The target was the thioredoxin-like fold domain-containing protein from an unclassified Helicobacter.

Target sequence: MKQRFNIVFVVLFSLLFVSCNDNKIDSTLISSGSTMDSNARESEKNLDKASYADVADVFLDTNEINFNKDVLIIFGKNNCNYCDSLKDIIKKDENLKQVIKDNFNPYYVNTSYLKIHSINFNDRQSKVNTSDIAQLFAVDFTPSIVFLSKNGDVKYLFPGFTPKFKDLVLDVVRKDNAMGQYEDLNKKIHNL

Starting binder sequence: MIDFSRILKNNEGIVEEIRKAEREMKDPGYIKSALELIVDSYERGIISLETLARRLRIVERLQ

In silico complex, binder last:
């Protein structure tokens, strides 16, 4: 039986390391785009893409989230220094870029913009806007890093920024962490 | 299909009722994992009951 008491400790510990108020996702930022004209939608799409241009060689340029491989989602927002720091770690490390591309379908989701994502899982497509996908995966802060298996299990959720992001990615990739438990990975990252 | 609105109205044992419904999901996939994250956030005091209800409606729509 999985023990979950360590999850509470890890979440509280992570909150102490991050200035959470400045990075909290604003669930009211962008209303549904159903009435937005086509010029406004195209401008927002371009700004969304531009927000991760420095790491566009890693992250897939698509509105689809495909579970034909394991999935990595980084949730960010505009005017987020820790989001910029996370992208800079990736930008500067070609080995890390290759590890990410080899092991995951990697997605950058900017919560300052609204788009419709298509989640493709087991021959089923579900349409989810950006605010709803962040809420679905319990993303309350930016950056947030979500690792999912191709079977849909959440392998790891890291709420916030860590300068040890490369170590986190390598630990998630290793088969020794096949249980996908928050407790095991959190201990390794935080020396617990 | 899970009816989270009924579970939320009864108030007592909300987490237990949601976890029971989770175990009965026909095609659990990422939706089950998402539900686990949402319920854990509520149990840890990270989100309010109102936020829990809002997120459960997303799960209900997608299942």
């Amino acid at each position: 039986m999985k023990q979950r008491f360590n999850i509470v400790f890890v979440v509280l510990f992570s909150l102490l390391f991050v200035s959470c108020n400045d990075n909290k996702i604003d669930s009211t930022l962008i209303s549904s785009g159903s009435t937005m004209d086509s010029n406004a939608r195209e401008s927002e799409k371009n700004l969304d893409k531009a927000s991760y241009a420095d790491v566009a060689d890693v992250f897939l340029d698509t509105n689809e989230i495909n579970f034909n491989k394991d999935v990595l989602i980084i949730f960010g927002k505009n005017n987020c220094n820790y989001c910029d720091s996370l992208k800079d770690i990736i930008k500067k490390d070609e080995n890390l870029k290759q590890v990410i591309k080899d092991n995951f379908n990697p997605y950058y989701v900017n919560t300052s913009y609204l788009k419709i994502h298509s989640i493709n899982f087991n021959d089923r497509q579900s349409k989810v806007n950006t605010s709803d996908i962040a809420q679905l995966f319990a993303v309350d802060f930016t950056p947030s890093i979500v690792f999912l298996s191709k079977n849909g299990d959440v392998k790891y959720l890291f709420p916030g920024f860590t300068p040890k992001f490369k170590d986190l990615v390598l630990d998630v990739v290793r088969k020794d962490n096949a249980m996908g438990q928050y407790e095991d990975l959190n201990k390794k990252i935080h020396n617990l | 299909m899970i009816d989270f609105s009924r579970i939320l109205k009864n108030n007592e044992g909300i987490v237990e009722e949601i976890r029971k419904a989770e175990r009965e999901m026909k095609d659990p996939g990422y939706i089950k994992s998402a539900l686990e994250l949402i319920v854990d956030s509520y149990e840890r005091g990270i989100i309010s009951l109102e936020t829990l209800a809002r997120r459960l409606r997303i799960v209900e729509r997608l299942q």

All structures and binding effects described here were predicted by computation, and none were measured.

## Design 1

The starting binder received two substitutions, D to P at position 27 and I to L at position 58. D27, in a loop, had grazed target N122, while I58 in helix 4 had rested against target D132, Q135 and L136.

Predicted binding was far weaker, and the starting design was kept. No reliable bound structure emerged. Proline may have constrained the loop, or leucine's different branching may have fitted poorly, but the two effects could not be separated.

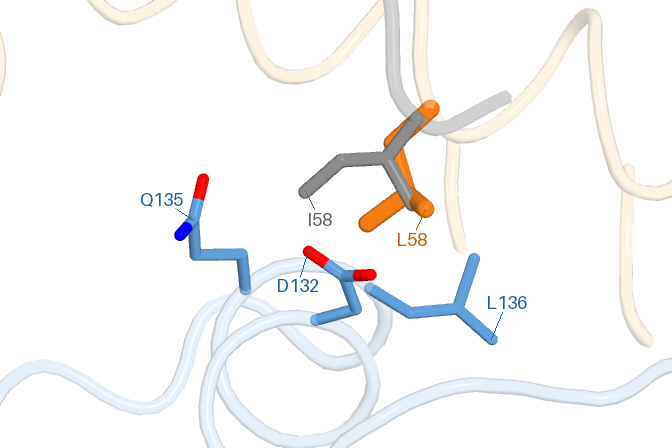
I to L at binder position 58, with the old side chain in gray, the new one in orange, and target D132, Q135 and L136 in blue. Dashes in these pictures mark polar contacts in a single prediction; the discussion ignores those that don't recur across predictions.

## Design 2

This design combined L to W at position 37, R to I at position 44 and R to L at position 55. In helix 3, L37 had contacted target F137, V154 and Y182, whereas R44 had no consistent partner. R55 in helix 4 had lain against target Q135 and formed a salt bridge with D140.

The result was a large predicted loss, and the binder could not be placed with confidence. Crowding by the bulky tryptophan and removal of the salt bridge were both plausible causes.

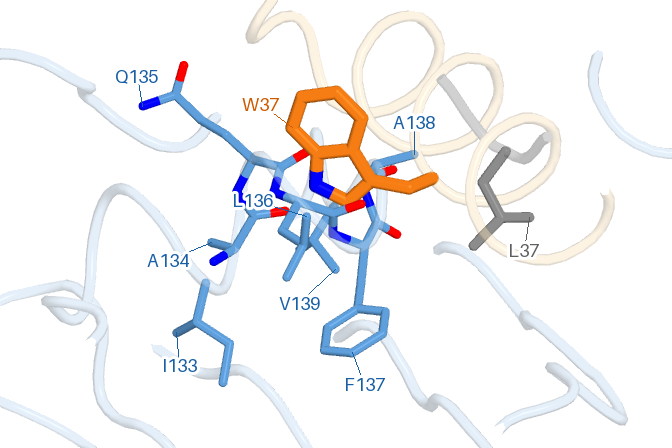
L to W at position 37, overlaid on the earlier pose beside target residues I133 through V139.

## Design 3

The substitutions were A to Y at position 34, D to N at position 40 and R to N at position 55. In helix 3, A34 had sat against target L136 and F137, and D40 had made no lasting contact. R55 had paired with target D140.

Computed binding went down sharply, leaving the starting design in place. The complex was too uncertain to interpret, although tyrosine might have overfilled the space of a methyl group, and asparagine could not replace arginine's charge.

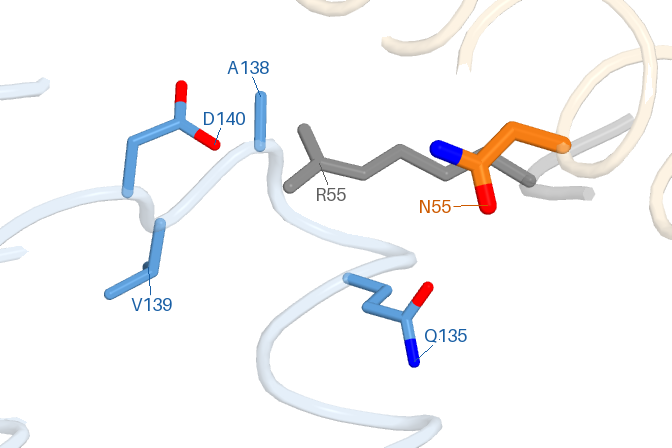
R to N at position 55, overlaid on the earlier pose with target Q135, A138, V139 and D140.

## Design 4

Next came A to S at position 34 and S to D at position 48. A34 had touched target L136 and F137, while the loop residue S48 had no regular partner.

This was a better predicted binder and became the best design so far. S34 stayed against target L136 and formed a hydrogen bond to its backbone, while D48 made no steady contact. Elsewhere, binder R44 reached target H190, binder Y30 lost contact with target L136, and binder R54 lost its hydrogen bond to target Q135. Serine probably helped by adding a hydrogen bond with little extra bulk, though a contribution from D48 could not be excluded.

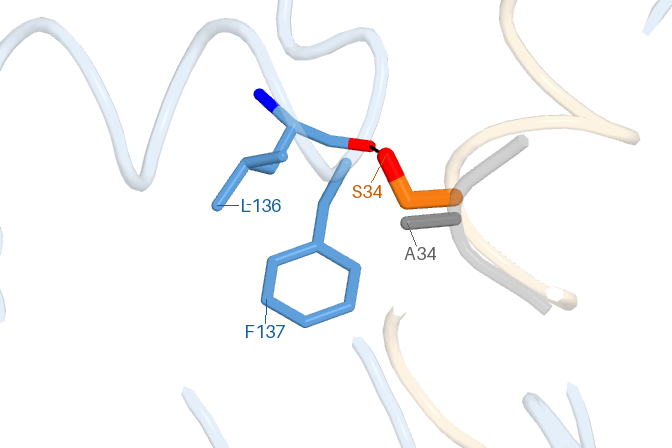
A to S at position 34, beside target L136 and F137.

## Design 5

Design 4 was altered by L to Y at position 37 and I to M at position 46. In that design, L37 had lain against target F137 and L157, and the loop residue I46 against target H190.

The pair was expected to reduce affinity greatly and was dropped. No dependable pose was found. Tyrosine's rigid ring and polar hydroxyl may have suited the hydrophobic patch less well than leucine, but methionine could also have contributed.

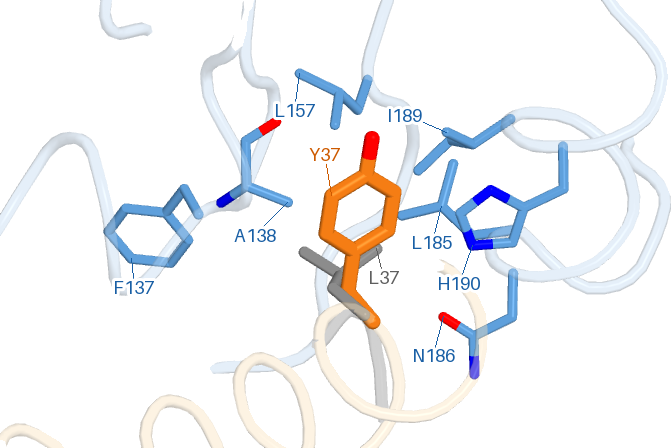
L to Y at position 37, overlaid on the earlier pose near target F137, L157, N186 and H190.

## Design 6

Three substitutions were made in design 4: Y to W at position 30, E to F at position 36 and I to V at position 46. Y30 in helix 3 had contacted target F67, I119, F121 and G152, with a hydrogen bond to S126 and a backbone hydrogen bond to G152. E36, in the same helix, had brushed target N186, and I46 had touched target H190.

Predicted binding was stronger, and all three were carried forward. W30 lay among target F67, I119, F121, L136 and F137, without the tyrosine's hydrogen bonds. F36 met target Y182 and N186, and V46 met target D140. Fuller coverage of the hydrophobic cluster by the larger indole ring was a likely explanation, although no substitution was tested alone.

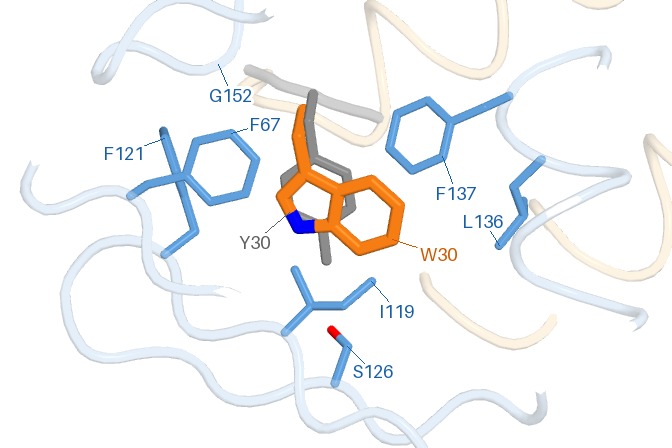
Y to W at position 30, among target F67, I119, F121, S126, L136, F137 and G152.

## Design 7

A single substitution, I to N at position 58, was made in design 6. I58 had nestled against target D132, Q135 and L136.

Computed binding went down steeply, so isoleucine stayed. N58 formed a hydrogen bond to target Q135 but lost the packing against all three residues. The new bond apparently could not compensate for the loss of a well-fitted nonpolar side chain.

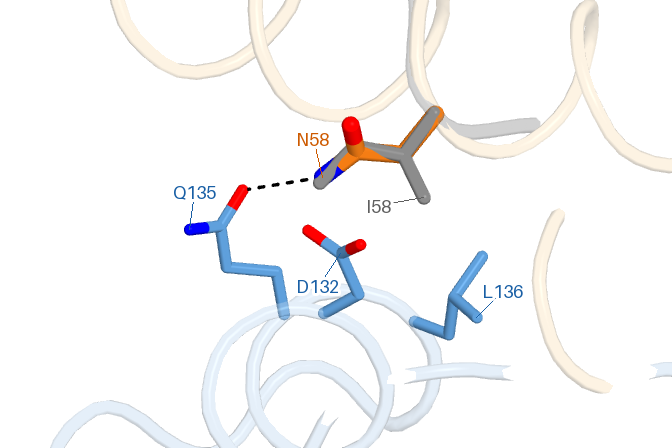
I to N at position 58, with target D132, Q135 and L136.

## Design 8

The only substitution here was G to Q at position 29, in helix 3. The glycine had made marginal contact with target F121, N151 and G152.

The change was expected to enhance affinity, making this the best design so far. Q29 lay along target N151, G152 and D153 and formed a hydrogen bond to D153. Binder P28 gained contacts with target F121 and R124, while binder S33 lost its packing against target V154. Glutamine's length and amide group probably let it engage a polar loop that glycine could scarcely reach, and it may also have steadied the helix.

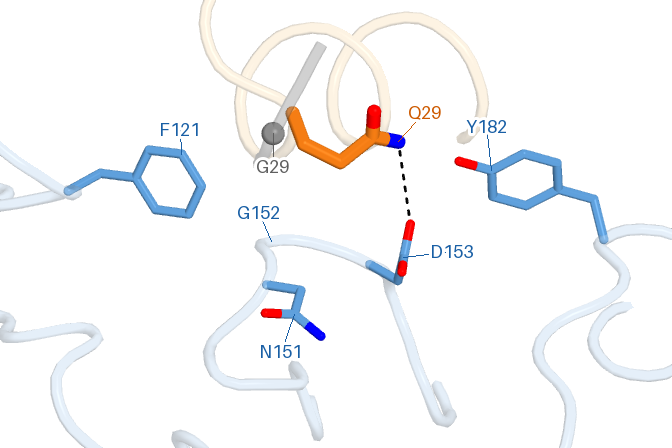
G to Q at position 29, with target F121, N151, G152, D153 and Y182.

## Design 9

Design 8 received M to D at position 1, K to R at position 32 and E to R at position 50. These residues, at the N terminus and in helices 3 and 4 respectively, had no persistent target contacts.

The variant was a poorer predicted binder and was set aside. The new residues also lacked partners, so contacts did not explain the loss.

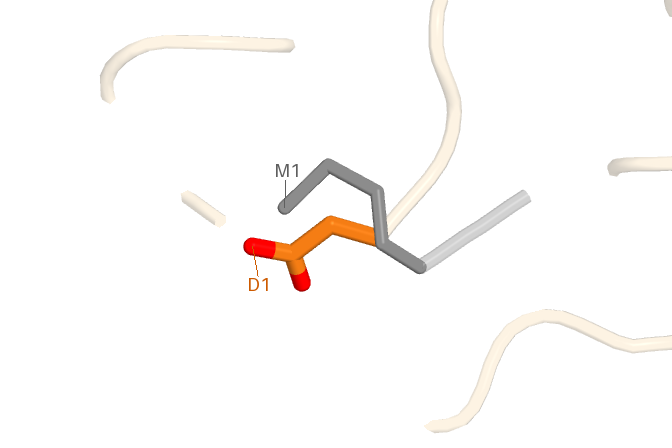
M to D at position 1, with no target residue near enough to show.

## Design 10

This design paired G to N at position 13, in a loop, with R to S at position 57, in helix 4. Neither original residue had consistently touched the target.

Predicted binding was essentially unchanged, and design 8 was retained. Neither replacement engaged the target, which suggested that these changes were tolerated because they lay outside the contact surface.

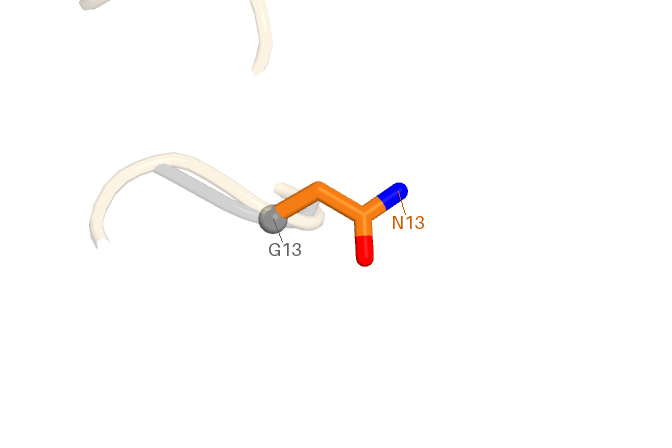
G to N at position 13, with the old binder overlaid on the new pose and no target residue close enough to draw.

## Design 11

R to N at position 55 was now tried alone in design 8. R55 had leaned on target Q135 and formed the salt bridge with target D140.

A large predicted loss followed, with no trustworthy bound arrangement. Asparagine is short and neutral, so it probably lacked both the reach and the charge to pair with the aspartate. This substitution might therefore have been sufficient to account for the loss in design 3, although the background differed.

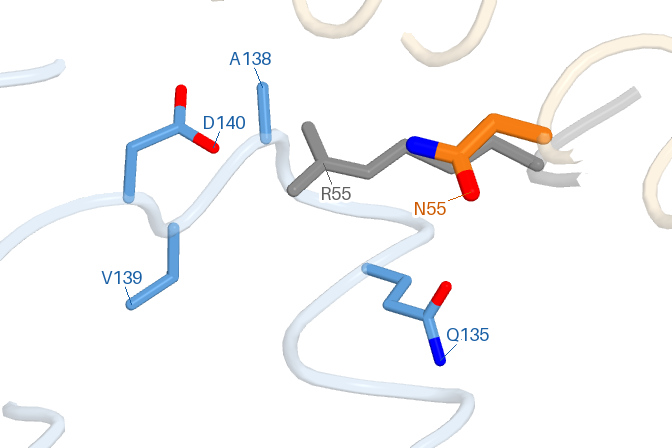
R to N at position 55, superimposed on the earlier pose near target Q135, A138, V139 and D140.

## Design 12

Three loop residues changed: N to D at position 10, N to P at position 11 and Q to L at position 63. The asparagines had no stable target contacts, and Q63 had only grazed target R124.

Predicted binding was weaker, and none was kept. D10 and P11 found no partners, and L63 still only grazed target R124, but the binder shifted and its I38 lost contact with target L136. A change in loop shape may have disturbed the interface indirectly.

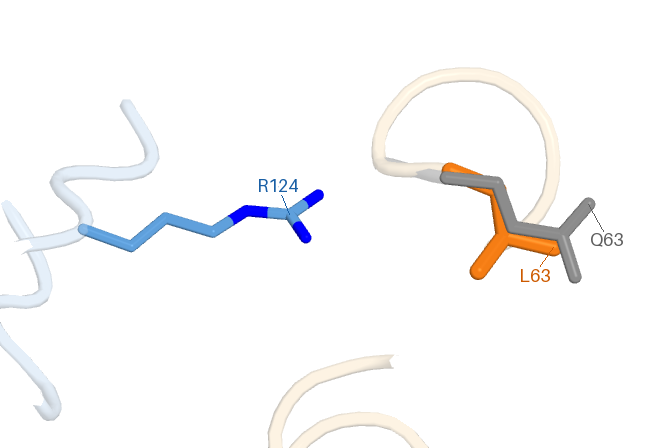
Q to L at position 63, beside target R124.

## Design 13

The substitutions were K to S at position 9, I to V at position 47 and T to V at position 51. K9 in helix 1 and T51 in helix 4 had no regular partners, while the loop residue I47 had lightly touched target D140.

Computed binding stayed about level, and design 8 remained the best design so far. S9 made no steady contact, V47 brushed target D140 and V51 brushed target Q135. Binder R55 added a hydrogen bond to target Q135 and contact with A138, without an evident net benefit.

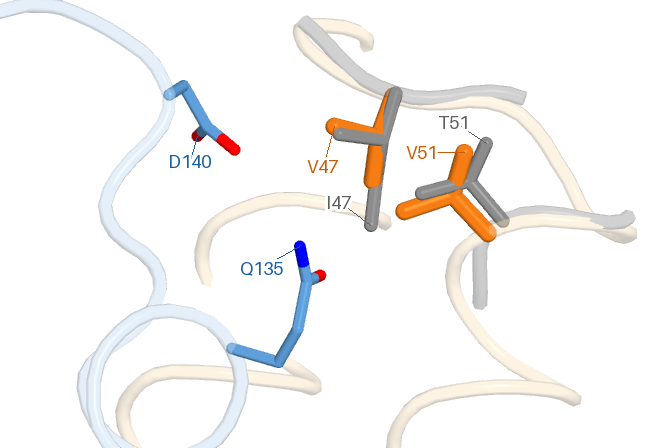
I to V at position 47 and T to V at position 51, with target Q135 and D140.

## Design 14

This design carried only E to D at position 60. E60, in helix 4, had made no sustained contact with the target.

The substitution was expected to reduce affinity and was discarded. D60 had no partner either, so the interface offered no explanation. Aspartate favors helices less than glutamate does and may have destabilized the helix carrying binder R55 and I58.

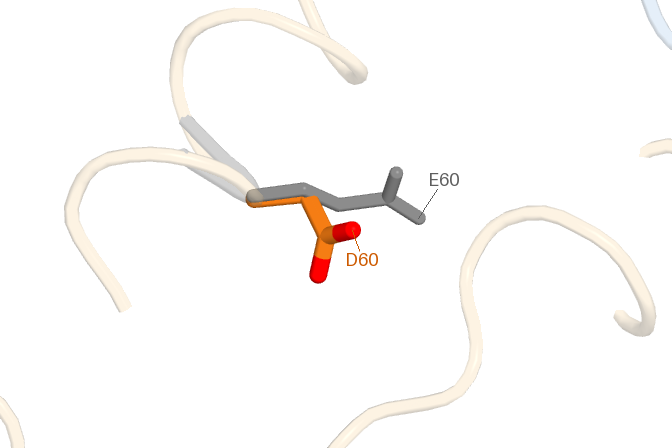
E to D at position 60, with the old binder overlaid on the new pose and no target residue within drawing range.

## Design 15

I to V at position 47 was combined with Q to L at position 63. The original residues had made glancing contacts with target D140 and R124, respectively.

There was no appreciable predicted gain or loss, and design 8 was kept. Both contacts remained slight. As in design 13, which also carried V47, binder R55 gained a hydrogen bond to target Q135 and contact with A138. The tolerance of L63 here suggested that the loss in design 12 arose from position 10 or 11.

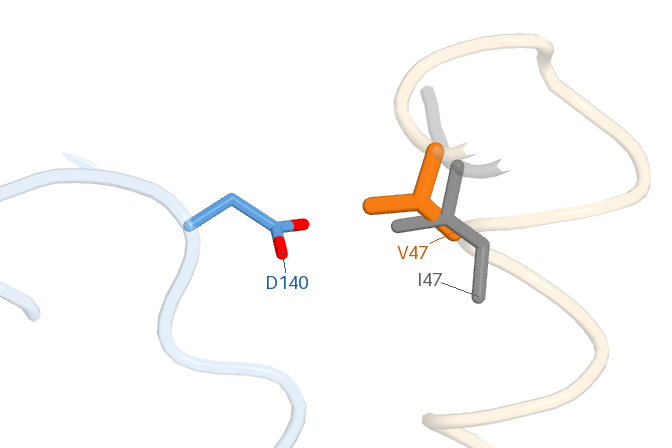
I to V at position 47, beside target D140.

## Design 16

The next pair was L to R at position 37 and Q to N at position 63. L37 had rested on target F137, V154 and L157, while Q63 had skimmed target R124.

This was a far poorer predicted binder, with no reliable placement on the target. Putting a charge against a hydrophobic patch was the likelier cause. Every design that replaced L37 had fared badly, although each also contained other substitutions.

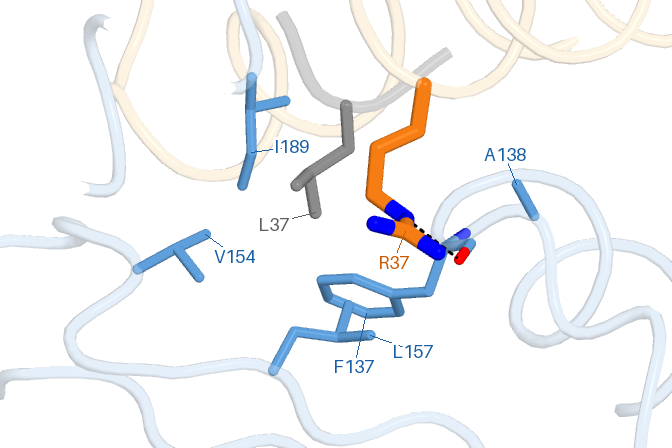
L to R at position 37, with target F137, A138, V154, L157 and I189.

## Design 17

This design introduced S to T at position 34, R to H at position 44 and I to Q at position 58. S34 had touched target L136 and bonded to its backbone, R44 had lain against target H190, and I58 had contacted target D132, Q135 and L136.

Predicted binding was much weaker, and the set was rejected. The bound structure was uncertain. A polar amide at position 58 recalled design 7 and may have been costly for the same reason, but the other substitutions could have added to the loss.

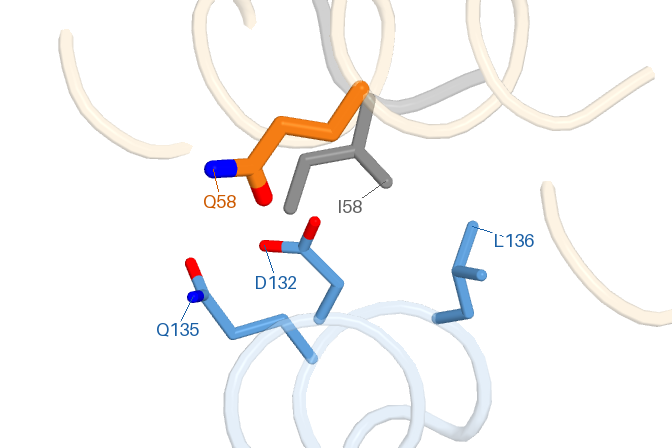
I to Q at position 58, overlaid on the earlier pose with target D132, Q135 and L136.

## Design 18

The substitutions were F to Q at position 36, V to K at position 46 and Q to L at position 63. F36 had contacted target N186, V46 had contacted target D140, and Q63 had just reached target R124.

Computed binding was about the same, so the changes were not adopted. The binder shifted, leaving Q36 grazing target M179 and K46 without a steady partner. The backbone of L63 formed a hydrogen bond to target R124, and binder R44 gained a salt bridge with target E183. Either these bonds offset the lost packing, or F36 and V46 had contributed little.

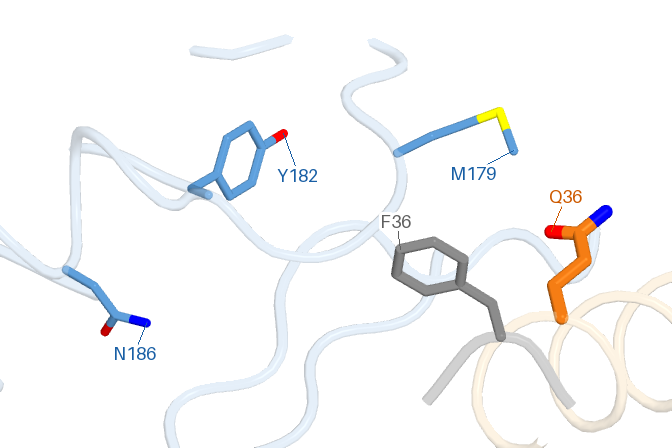
F to Q at position 36, with target M179, Y182 and N186.

## The final design and the target's preferences

Design 8 was the best overall and a far better predicted binder than the starting design. It carried S34 and D48 from design 4, W30, F36 and V46 from design 6, and its own Q29.

Final binder sequence: MIDFSRILKNNEGIVEEIRKAEREMKDPQWIKSSLFLIVDSYERGVIDLETLARRLRIVERLQ

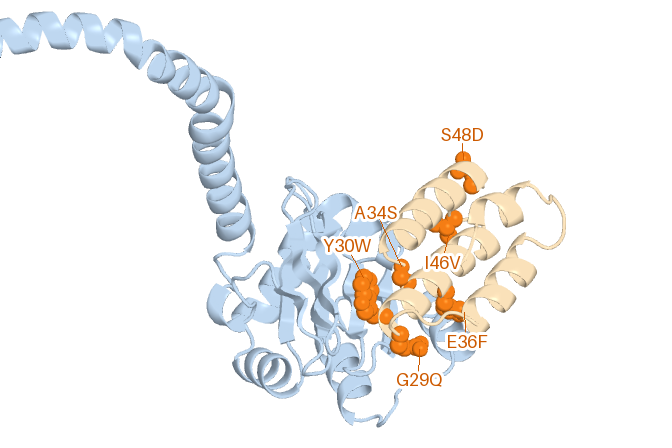
The whole final complex, with the target in pale blue, the binder in pale orange and the side chains that differ from the start as orange spheres.

The predictions favored a hydrophobic interface built on binder helices 3 and 4. A large aromatic residue at position 30 covered target F67, I119, F121, L136 and F137, and leucine at position 37 met target F137, V154 and L157. Binder I38, I58 and L62 gathered around target L136.

Around this center, the favored design placed glutamine at position 29 to bond with target D153, and serines at positions 33 and 34 to bond with the target backbone. Binder R55 paired with target D140 and had the clearest support among the salt bridges. Binder R61 and D27 paired with target D132 and R124, respectively, but neither was tested alone.

The predictions argued most directly against asparagine at position 55 or 58. Combined substitutions also suggested avoiding bulky aromatic or charged residues at position 37 and, less certainly, residues larger than serine at position 34. Even outside the contact surface, they favored keeping glutamate over aspartate at position 60.